User: What is the target, and where does the antibody sit on it?

Expert: The target is survivin from a decapod crustacean. The site combines a helical stretch with a neighbouring patch of helix and loop.

User: Here are the sequences, numbered sequentially along each chain.
Target: MTDKNIFEMSAYEKRLKSFKKWPFSSDTGMSKEKMAAAGFYFTGSKKEPDLAKCFVCLKELDGWEEDDDPWDEHKKHAPYCQFIQLNKSEDTMTFQDMYDLEMHRQCNMITKILKKKLEEFKKQAEATREVLQSLV
Starting antibody Fv: VH: EVKLVESGGGLVKPGGSLKLSCAASGFDFILYKMSWVRQSPEKRLEWVAEVYPVLGMTYYPDTVTGRFTISRDNAKNILYLEMSSLRSEDTAMYYCTRAGSGEEPEDALDYWGQGTLVTVSA VL: DILLTQSPASLSASVGETVTITCRASENISIFLAWYQQKQGKSPQLLVYNADNLAEGVPSRFSGSGSDTQFSLKINTLQPEDFGTYYCQHYNVRPTTFGGGTKLEIK

This is the structural model for those sequences.
């Protein structure tokens, strides 16, 4: 996904089109249409063929079963998600709703990146401290 | 571990102003949504402000909108609440709170400071 | 705003008893409810989030349940440290609001 795709996944149709190799048929509860309506887009691979990610909270979920409900699973695993909490059909969302969701998405994305970088910095600092202590 | 220490409370007259501070330590402050919650003398709890991580989006209930301003200093790990046009009903213990349940951002408040008392009285 | 009604307002119980307190929401709040314990002279502490998830370090004798408009906190085998006031909080929509509290006293 490019940086442009981040904003584009706010559109239902773009999320729907992301499900190119989705393993569940349209006649199950796990259709790509229901996944996209629940805020998910496809991020899967051969290793993780049913991996999907929410465009707002960035939660990644896999291990789906045919009788799951994507909205209910999203709410169960990420109840804090601003898309879940808004709880509006996308065709009734105002521009303000969409803007607020994008602001939260950007906040969530930057927070996740920063958390990873801080964790790596802390690991490097601890390794350096251990080497210095061994020289004393 | 996680530590939230409020300060700046005191006695103030109606119409006055006060600035509360919350010193945060033991966690990566910039990554967490922070809030202020107050407890009245009758022990009722009320959320009064929140500020989101990183981009710093803020939200307030109608009871304090226009009078209270939440802010954060991510370099110093300090949360602030500026209160103006104070009223007797603003008398409460003010708690600094962190949102989260450990691993993911959440709206439940997993850590609370010890509080700082604000008394608004003639 | 969503009103949370806790019952009972106060409750007396002995060490070793099992108690249940409830929180009723005026509107459907899905699972977006937390429980807090406040001991005398202390700040609140998170017990349960998202209706039924125990917060870190909370003993397994605590359990939350419910959804939509009806929620319960159950405390099995009360210990001396469990006495205090319990609050529910919803965070379904802004403003987030709290229940009026349930005071749990030693009999």
């Amino acid at each position: 996904m490019t940086d442009k795709n981040i904003f584009e996944m706010s559109a239902y149709e773009k999320r729907l089109k992301s499900f190119k190799k989705w393993p569940f048929s349209s006649d199950t509860g796990m259709s790509k249409e229901k996944m996209a309506a629940a805020g998910f887009y496809f991020t899967g691979s051969k290793k993780e063929p049913d991996l999907a990610k929410c465009f707002v909270c960035l939660k990644e979920l896999d291990g789906w079963e045919e009788d799951d409900d994507p909205w209910d699973e999203h709410k169960k695993h990420a109840p804090y998600c601003q898309f879940i909490q808004l709880n509006k059909s996308e065709d009734t969302m105002t521009f303000q709703d969409m803007y607020d969701l994008e602001m939260h998405r950007q906040c969530n994305m930057i927070t996740k990146i920063l958390k990873k970088k801080l964790e790596e910095f802390k690991k490097q600092a601890e390794a350096t401290r251990e080497v210095l202590q061994s020289l004393v | 571990e996680v530590k939230l220490v409020e300060s700046g409370g005191g006695l103030v007259k109606p119409g006055g102003s006060l600035k509360l501070s919350c010193a945060a330590s033991g966690f990566d402050f910039i990554l967490y949504k922070m809030s202020w919650v107050r407890q009245s003398p009758e022990k009722r709890l009320e959320w009064v402000a929140e500020v989101y991580p990183v981009l710093g989006m803020t939200y307030y209930p109608d009871t304090v909108t226009g009078r209270f301003t939440i802010s954060r200093d991510n370099a110093k790990n300090i949360l602030y609440l500026e209160m103006s046009s104070l009223r007797s009903e603003d008398t409460a213990m003010y708690y600094c709170t962190r949102a989260g349940s450990g691993e993911e951002p959440e709206d439940a408040l997993d850590y609370w400071g010890q509080g700082t008392l604000v008394t608004v009285s003639a | 705003d969503i009103l949370l009604t806790q019952s009972p307002a106060s409750l007396s119980a002995s060490v070793g008893e099992t108690v249940t307190i409830t929180c009723r929401a005026s509107e459907n709040i899905s699972i977006f409810l937390a429980w807090y314990q406040q001991k005398q002279g202390k700040s609140p502490q998170l017990l349960v989030y998202n209706a039924d998830n125990l917060a870190e370090g909370v003993p397994s004798r605590f359990s939350g349940s419910g959804s939509d408009t009806q929620f319960s906190l159950k405390i099995n085998t009360l210990q001396p440290e469990d006495f205090g006031t319990y609050y529910c909080q919803h965070y379904n929509v802004r403003p987030t609001t709290f229940g009026g509290g349930t005071k749990l006293e030693i009999k």

Expert: This Fv is our first reference, the best design so far, on which each mutant is built and judged. All structures and outcomes here come from computation, not from measured affinities.

User: Is binding preserved in heavy-chain p.Asp28Tyr + p.Leu31Phe?

Expert: No, predicted binding falls sharply. In the reference, Asp28 forms a salt bridge with target Lys122, and Leu31 lies against target Leu114, Lys115 and Leu118. The mutant cannot be placed reliably, so lost charge and added bulk are only possible explanations.

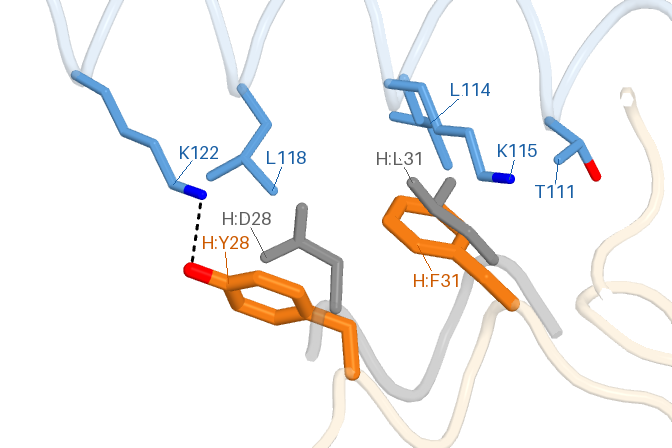
Heavy-chain p.Asp28Tyr + p.Leu31Phe near target Leu114, Leu118 and Lys122, with old side chains gray, new ones orange and target residues blue. Here and below, any dashes link polar atoms that lie close in one sampled model; a bond that most other predictions lack is treated as absent in the text.

User: What does heavy-chain p.Ser101Asp + p.Asp107Asn do to affinity?

Expert: Predicted affinity barely moves, so the reference stays. Position 101 makes no lasting contact either way. Asp107 hydrogen-bonds to target Gln85, whereas Asn107 only grazes it and target Tyr80, suggesting that bond is dispensable here.

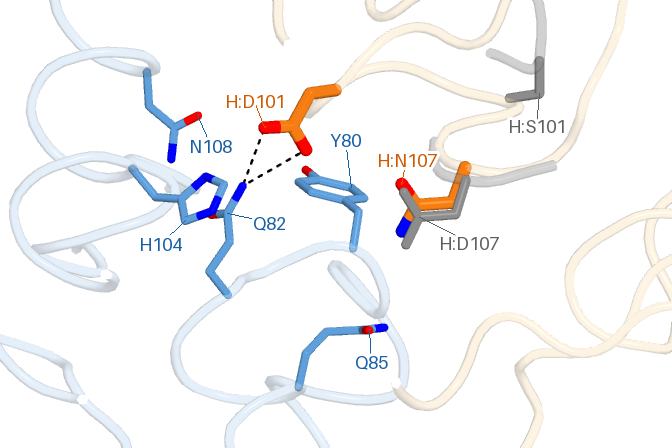
Heavy-chain p.Ser101Asp + p.Asp107Asn near target Tyr80 and Gln85, with the old binder overlaid on the new pose.

User: Is heavy-chain p.Asp107Asn + light-chain p.Pro95Ser bad news for binding?

Expert: No, it is predicted good news, and becomes the reference. This time Asn107 keeps the hydrogen bond to target Gln85. Ser95 makes no lasting contact, but light-chain Val93 newly meets target Gln82, Gln85 and Leu86. Removing proline may let that loop settle closer.

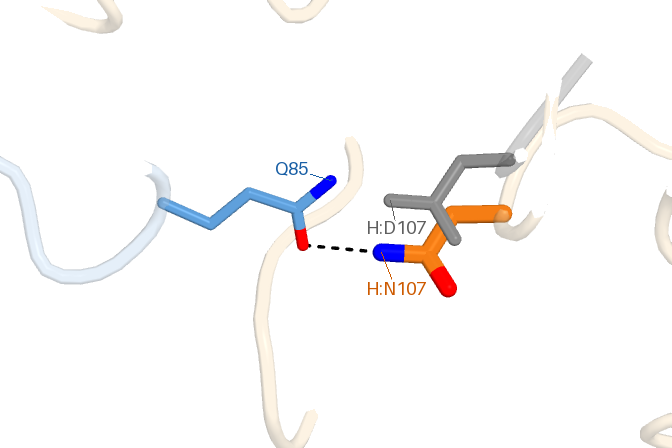
Heavy-chain p.Asp107Asn beside target Gln85.

User: Does binding survive heavy-chain p.Leu31Tyr + p.Asn107Asp?

Expert: It is predicted to weaken. Asp107 still bonds to target Gln85, and Tyr31 adds target Thr111 to leucine's contacts. However, heavy-chain Asp28, Ile30 and Pro53 lose packing against the helix, perhaps displaced by the larger ring.

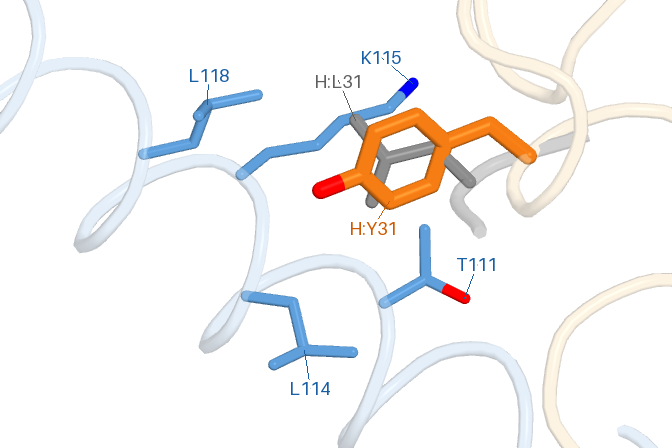
Heavy-chain p.Leu31Tyr with target Thr111, Leu114, Lys115 and Leu118.

User: How does heavy-chain p.Ile30Val + light-chain p.Phe32Leu affect affinity?

Expert: Modelled affinity is about the same, and neither edit is kept. Val30 still reaches target Leu114. Leu32 gives up phenylalanine's contact with target Ile84 but retains Pro79 and Gln85, so smaller hydrophobic side chains seem adequate.

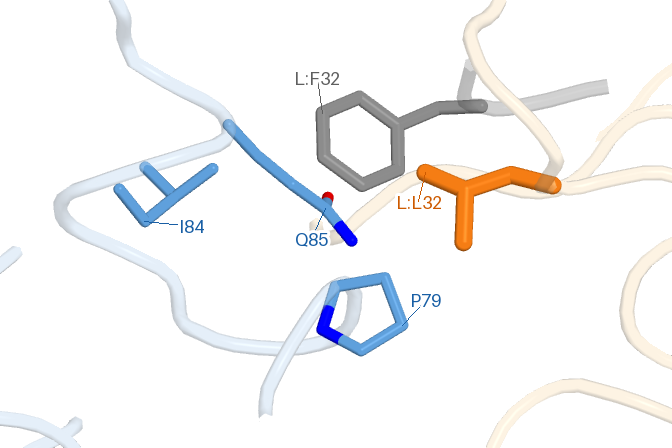
Light-chain p.Phe32Leu with target Pro79, Ile84 and Gln85.

User: Does heavy-chain p.Met57Ile + p.Asn107Gln harm binding?

Expert: No, predicted binding improves, making this the reference. Ile57 keeps methionine's contacts with target Met103 and His104, though not Cys107. Gln107 both hydrogen-bonds to and rests against target Gln85, and heavy-chain Pro105 meets target Tyr80. The longer amide may fit better, but neither edit is tested alone.

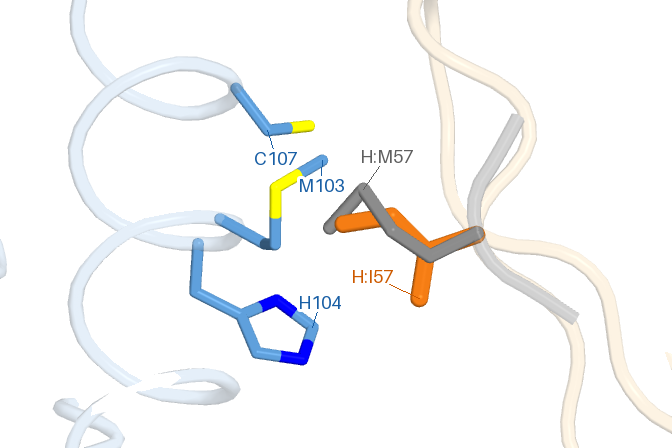
Heavy-chain p.Met57Ile with target Met103, His104 and Cys107.

User: Is binding retained with light-chain p.Ile31Tyr + p.Arg94Tyr?

Expert: No, a large drop is predicted. Arg94 forms salt bridges with target Asp97 and Asp100, while neutral Tyr94 lies against target Leu86 instead. Tyr31 loses isoleucine's contact with target Lys75, and hydrogen bonds from light-chain Ser30 and heavy-chain Tyr59 disappear. Lost charge pairing probably contributes.

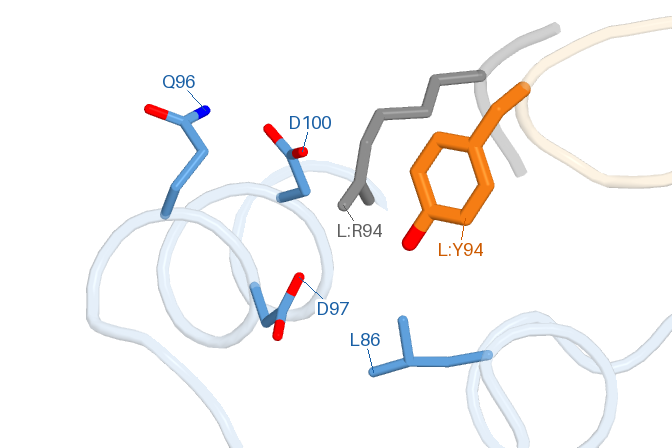
Light-chain p.Arg94Tyr with target Leu86, Asp97 and Asp100.

User: What happens to affinity with heavy-chain p.Ala99Pro + p.Glu106Asp + p.Leu109Lys + light-chain p.Asn92Thr?

Expert: Predicted affinity rises, and this becomes the reference. Where Asn92 only brushes target Gln85, Thr92 hydrogen-bonds to its backbone. The new heavy-chain residues make no stable contact, but may reshape their loop, since heavy-chain Glu103 now bonds to target Tyr80. No single edit can take the credit.

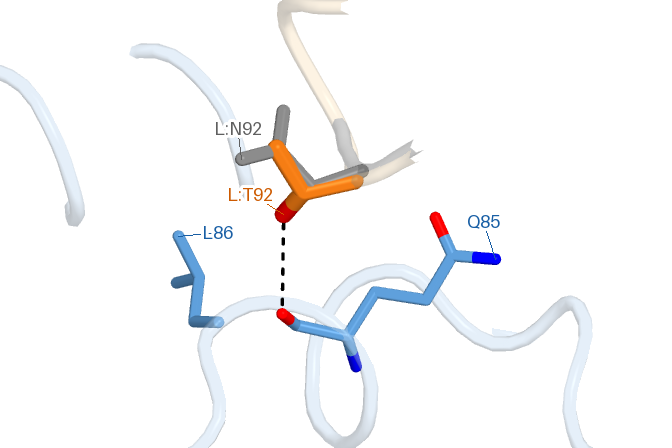
Light-chain p.Asn92Thr with target Gln85 and Leu86.

User: Is heavy-chain p.Tyr52Leu + p.Ile57Asn + light-chain p.Ile31Val + p.Tyr91Glu bad for binding?

Expert: It is predicted to be neither good nor bad, so the reference stands. Leu52 keeps target His104 and adds Cys107, while Asn57 retains only target Met103. Val31 loosens from target Lys75, and Glu91 loses a marginal touch on target Gln85. Heavy-chain Tyr59 releases target Asp100, but light-chain Val93 gains a backbone hydrogen bond to target His104, possibly compensating.

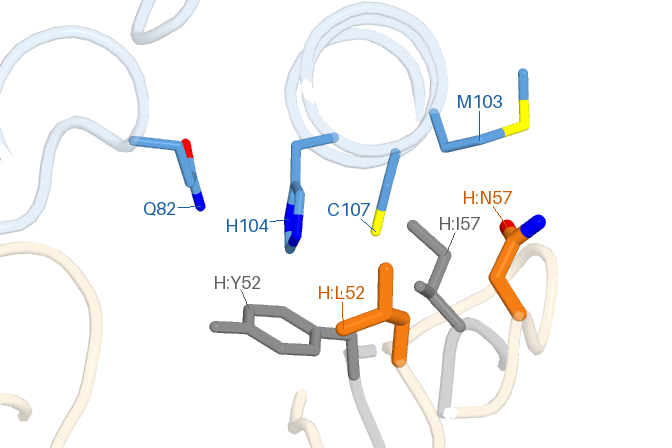
Heavy-chain p.Tyr52Leu + p.Ile57Asn with target Met103, His104 and Cys107.

User: Does binding hold up in heavy-chain p.Gly102Ser + light-chain p.Tyr91Arg + p.Thr92Ile + p.Arg94Ser?

Expert: No, modelled binding is reduced. Ser102 sits closer against target Tyr80, and Arg91, like tyrosine, only skims target Gln85. Ile92 touches Gln85 but lacks threonine's hydrogen-bonding hydroxyl. Short, neutral Ser94 loses the salt bridges to target Asp97 and Asp100, again suggesting that arginine matters.

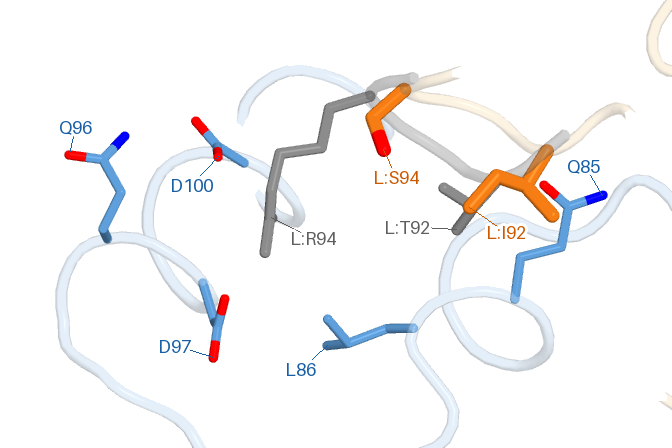
Light-chain p.Thr92Ile + p.Arg94Ser with target Gln85, Asp97 and Asp100.

User: What does heavy-chain p.Leu31Val + p.Val54His do to affinity?

Expert: It leaves predicted affinity much as it is, and is not adopted. Val31 trades target Leu118 for Thr111, while His54 trades target Thr111 for Cys107 and keeps Ile110. Contacts shift along the helix, apparently evening out.

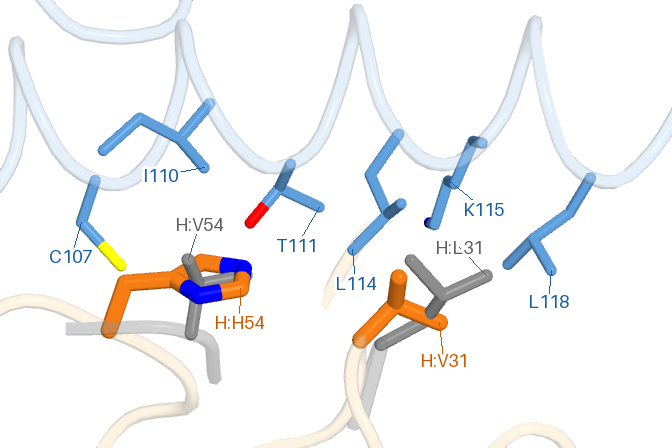
Heavy-chain p.Leu31Val + p.Val54His along the target helix from Cys107 to Leu118.

User: Is heavy-chain p.Leu31Ile + p.Tyr59Arg bad news?

Expert: Yes, predicted binding declines. Ile31 keeps leucine's contacts and adds target Thr111. Tyr59 hydrogen-bonds to target Asp100 and His104, whereas Arg59 makes a salt bridge with Asp100 alone. Light-chain Asn28 also loses its bonds to target Asn87. The new charge pair may not repay those losses.

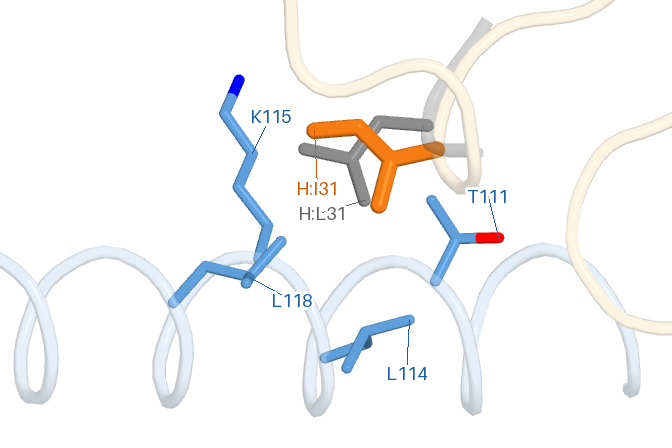
Heavy-chain p.Leu31Ile with target Thr111, Leu114, Lys115 and Leu118.

User: Is binding preserved in heavy-chain p.Ile30Leu + p.Leu31Arg + p.Leu55Ile + light-chain p.Tyr91Arg?

Expert: No, it is expected to weaken. Leu30 and Ile55 maintain their predecessors' helix contacts. So does Arg31, but it brings positive charge close to target Lys115, which plausibly repels it. Arg91 drifts from target Gln85, and light-chain Thr92 loses its hydrogen bond there.

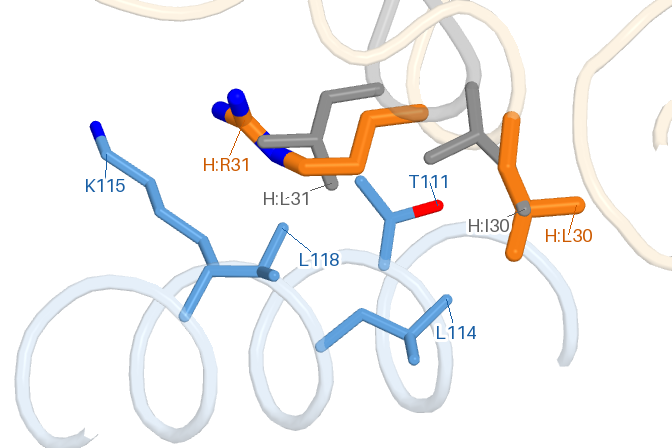
Heavy-chain p.Ile30Leu + p.Leu31Arg with target Leu114, Lys115 and Leu118.

User: How does affinity respond to heavy-chain p.Ile57Pro + light-chain p.Thr92Asn?

Expert: Predicted affinity hardly changes, and the reference remains. Pro57 still covers target Met103 and His104. Asn92 forfeits the bond to target Gln85, and heavy-chain Leu55 leaves the helix. The contacts do not explain why this costs so little.

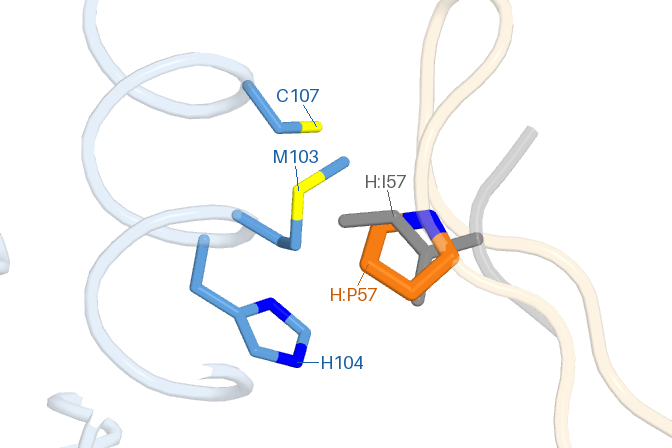
Heavy-chain p.Ile57Pro with target Met103, His104 and Cys107.

User: Does heavy-chain p.Leu55Ile + light-chain p.Ile29Met hurt binding?

Expert: It is predicted to be neutral, and is not carried forward. Of leucine's partners, target Gln106, Cys107 and Ile110, Ile55 keeps only Cys107. Met29, like isoleucine, just brushes target Asn87. Close packing at heavy-chain position 55 seems optional.

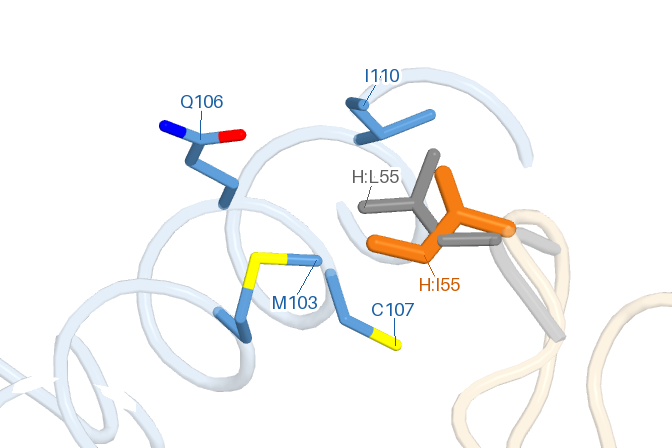
Heavy-chain p.Leu55Ile with target Met103, Gln106, Cys107 and Ile110.

User: Which design is best overall?

Expert: The one carrying heavy-chain p.Met57Ile + p.Ala99Pro + p.Glu106Asp + p.Asp107Gln + p.Leu109Lys + light-chain p.Asn92Thr + p.Pro95Ser. It has a confidently modelled interface and far better predicted binding than the start.

Final Fv: VH: EVKLVESGGGLVKPGGSLKLSCAASGFDFILYKMSWVRQSPEKRLEWVAEVYPVLGITYYPDTVTGRFTISRDNAKNILYLEMSSLRSEDTAMYYCTRPGSGEEPDQAKDYWGQGTLVTVSA VL: DILLTQSPASLSASVGETVTITCRASENISIFLAWYQQKQGKSPQLLVYNADNLAEGVPSRFSGSGSDTQFSLKINTLQPEDFGTYYCQHYTVRSTTFGGGTKLEIK

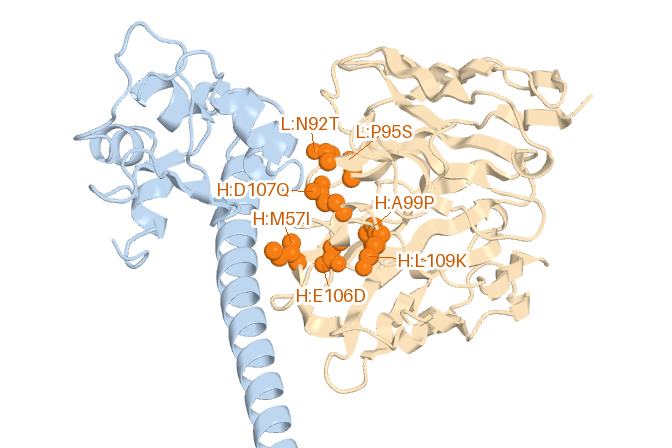
The final complex, with target pale blue, binder pale orange and side chains that differ from the start as orange spheres.

User: What does this target want from a binder?

Expert: The predictions favor hydrophobic cover along the helix from target Met103 to Leu118, supplied by heavy-chain Ile30, Leu31 and the fairly tolerant loop from Tyr52 to Ile57. They also favor complementary charges: light-chain Arg94 facing target Asp97 and Asp100, heavy-chain Asp28 facing target Lys122, and heavy-chain Glu103 facing target Lys59.

Neutral hydrogen-bonding side chains complete the interface, with heavy-chain Tyr59 at target Asp100 and His104, and light-chain Asn28 and Thr92 at target Asn87 and Gln85. Light-chain Phe32 and Val93 add hydrophobic packing around that patch. Glutamine at heavy-chain 107 and serine at light-chain 95 also accompany predicted gains.

The predictions discourage removing light-chain Arg94, putting arginine at heavy-chain 59, or placing an aromatic ring or positive charge at heavy-chain 31. Each warning remains an inference, because every mutant combines edits.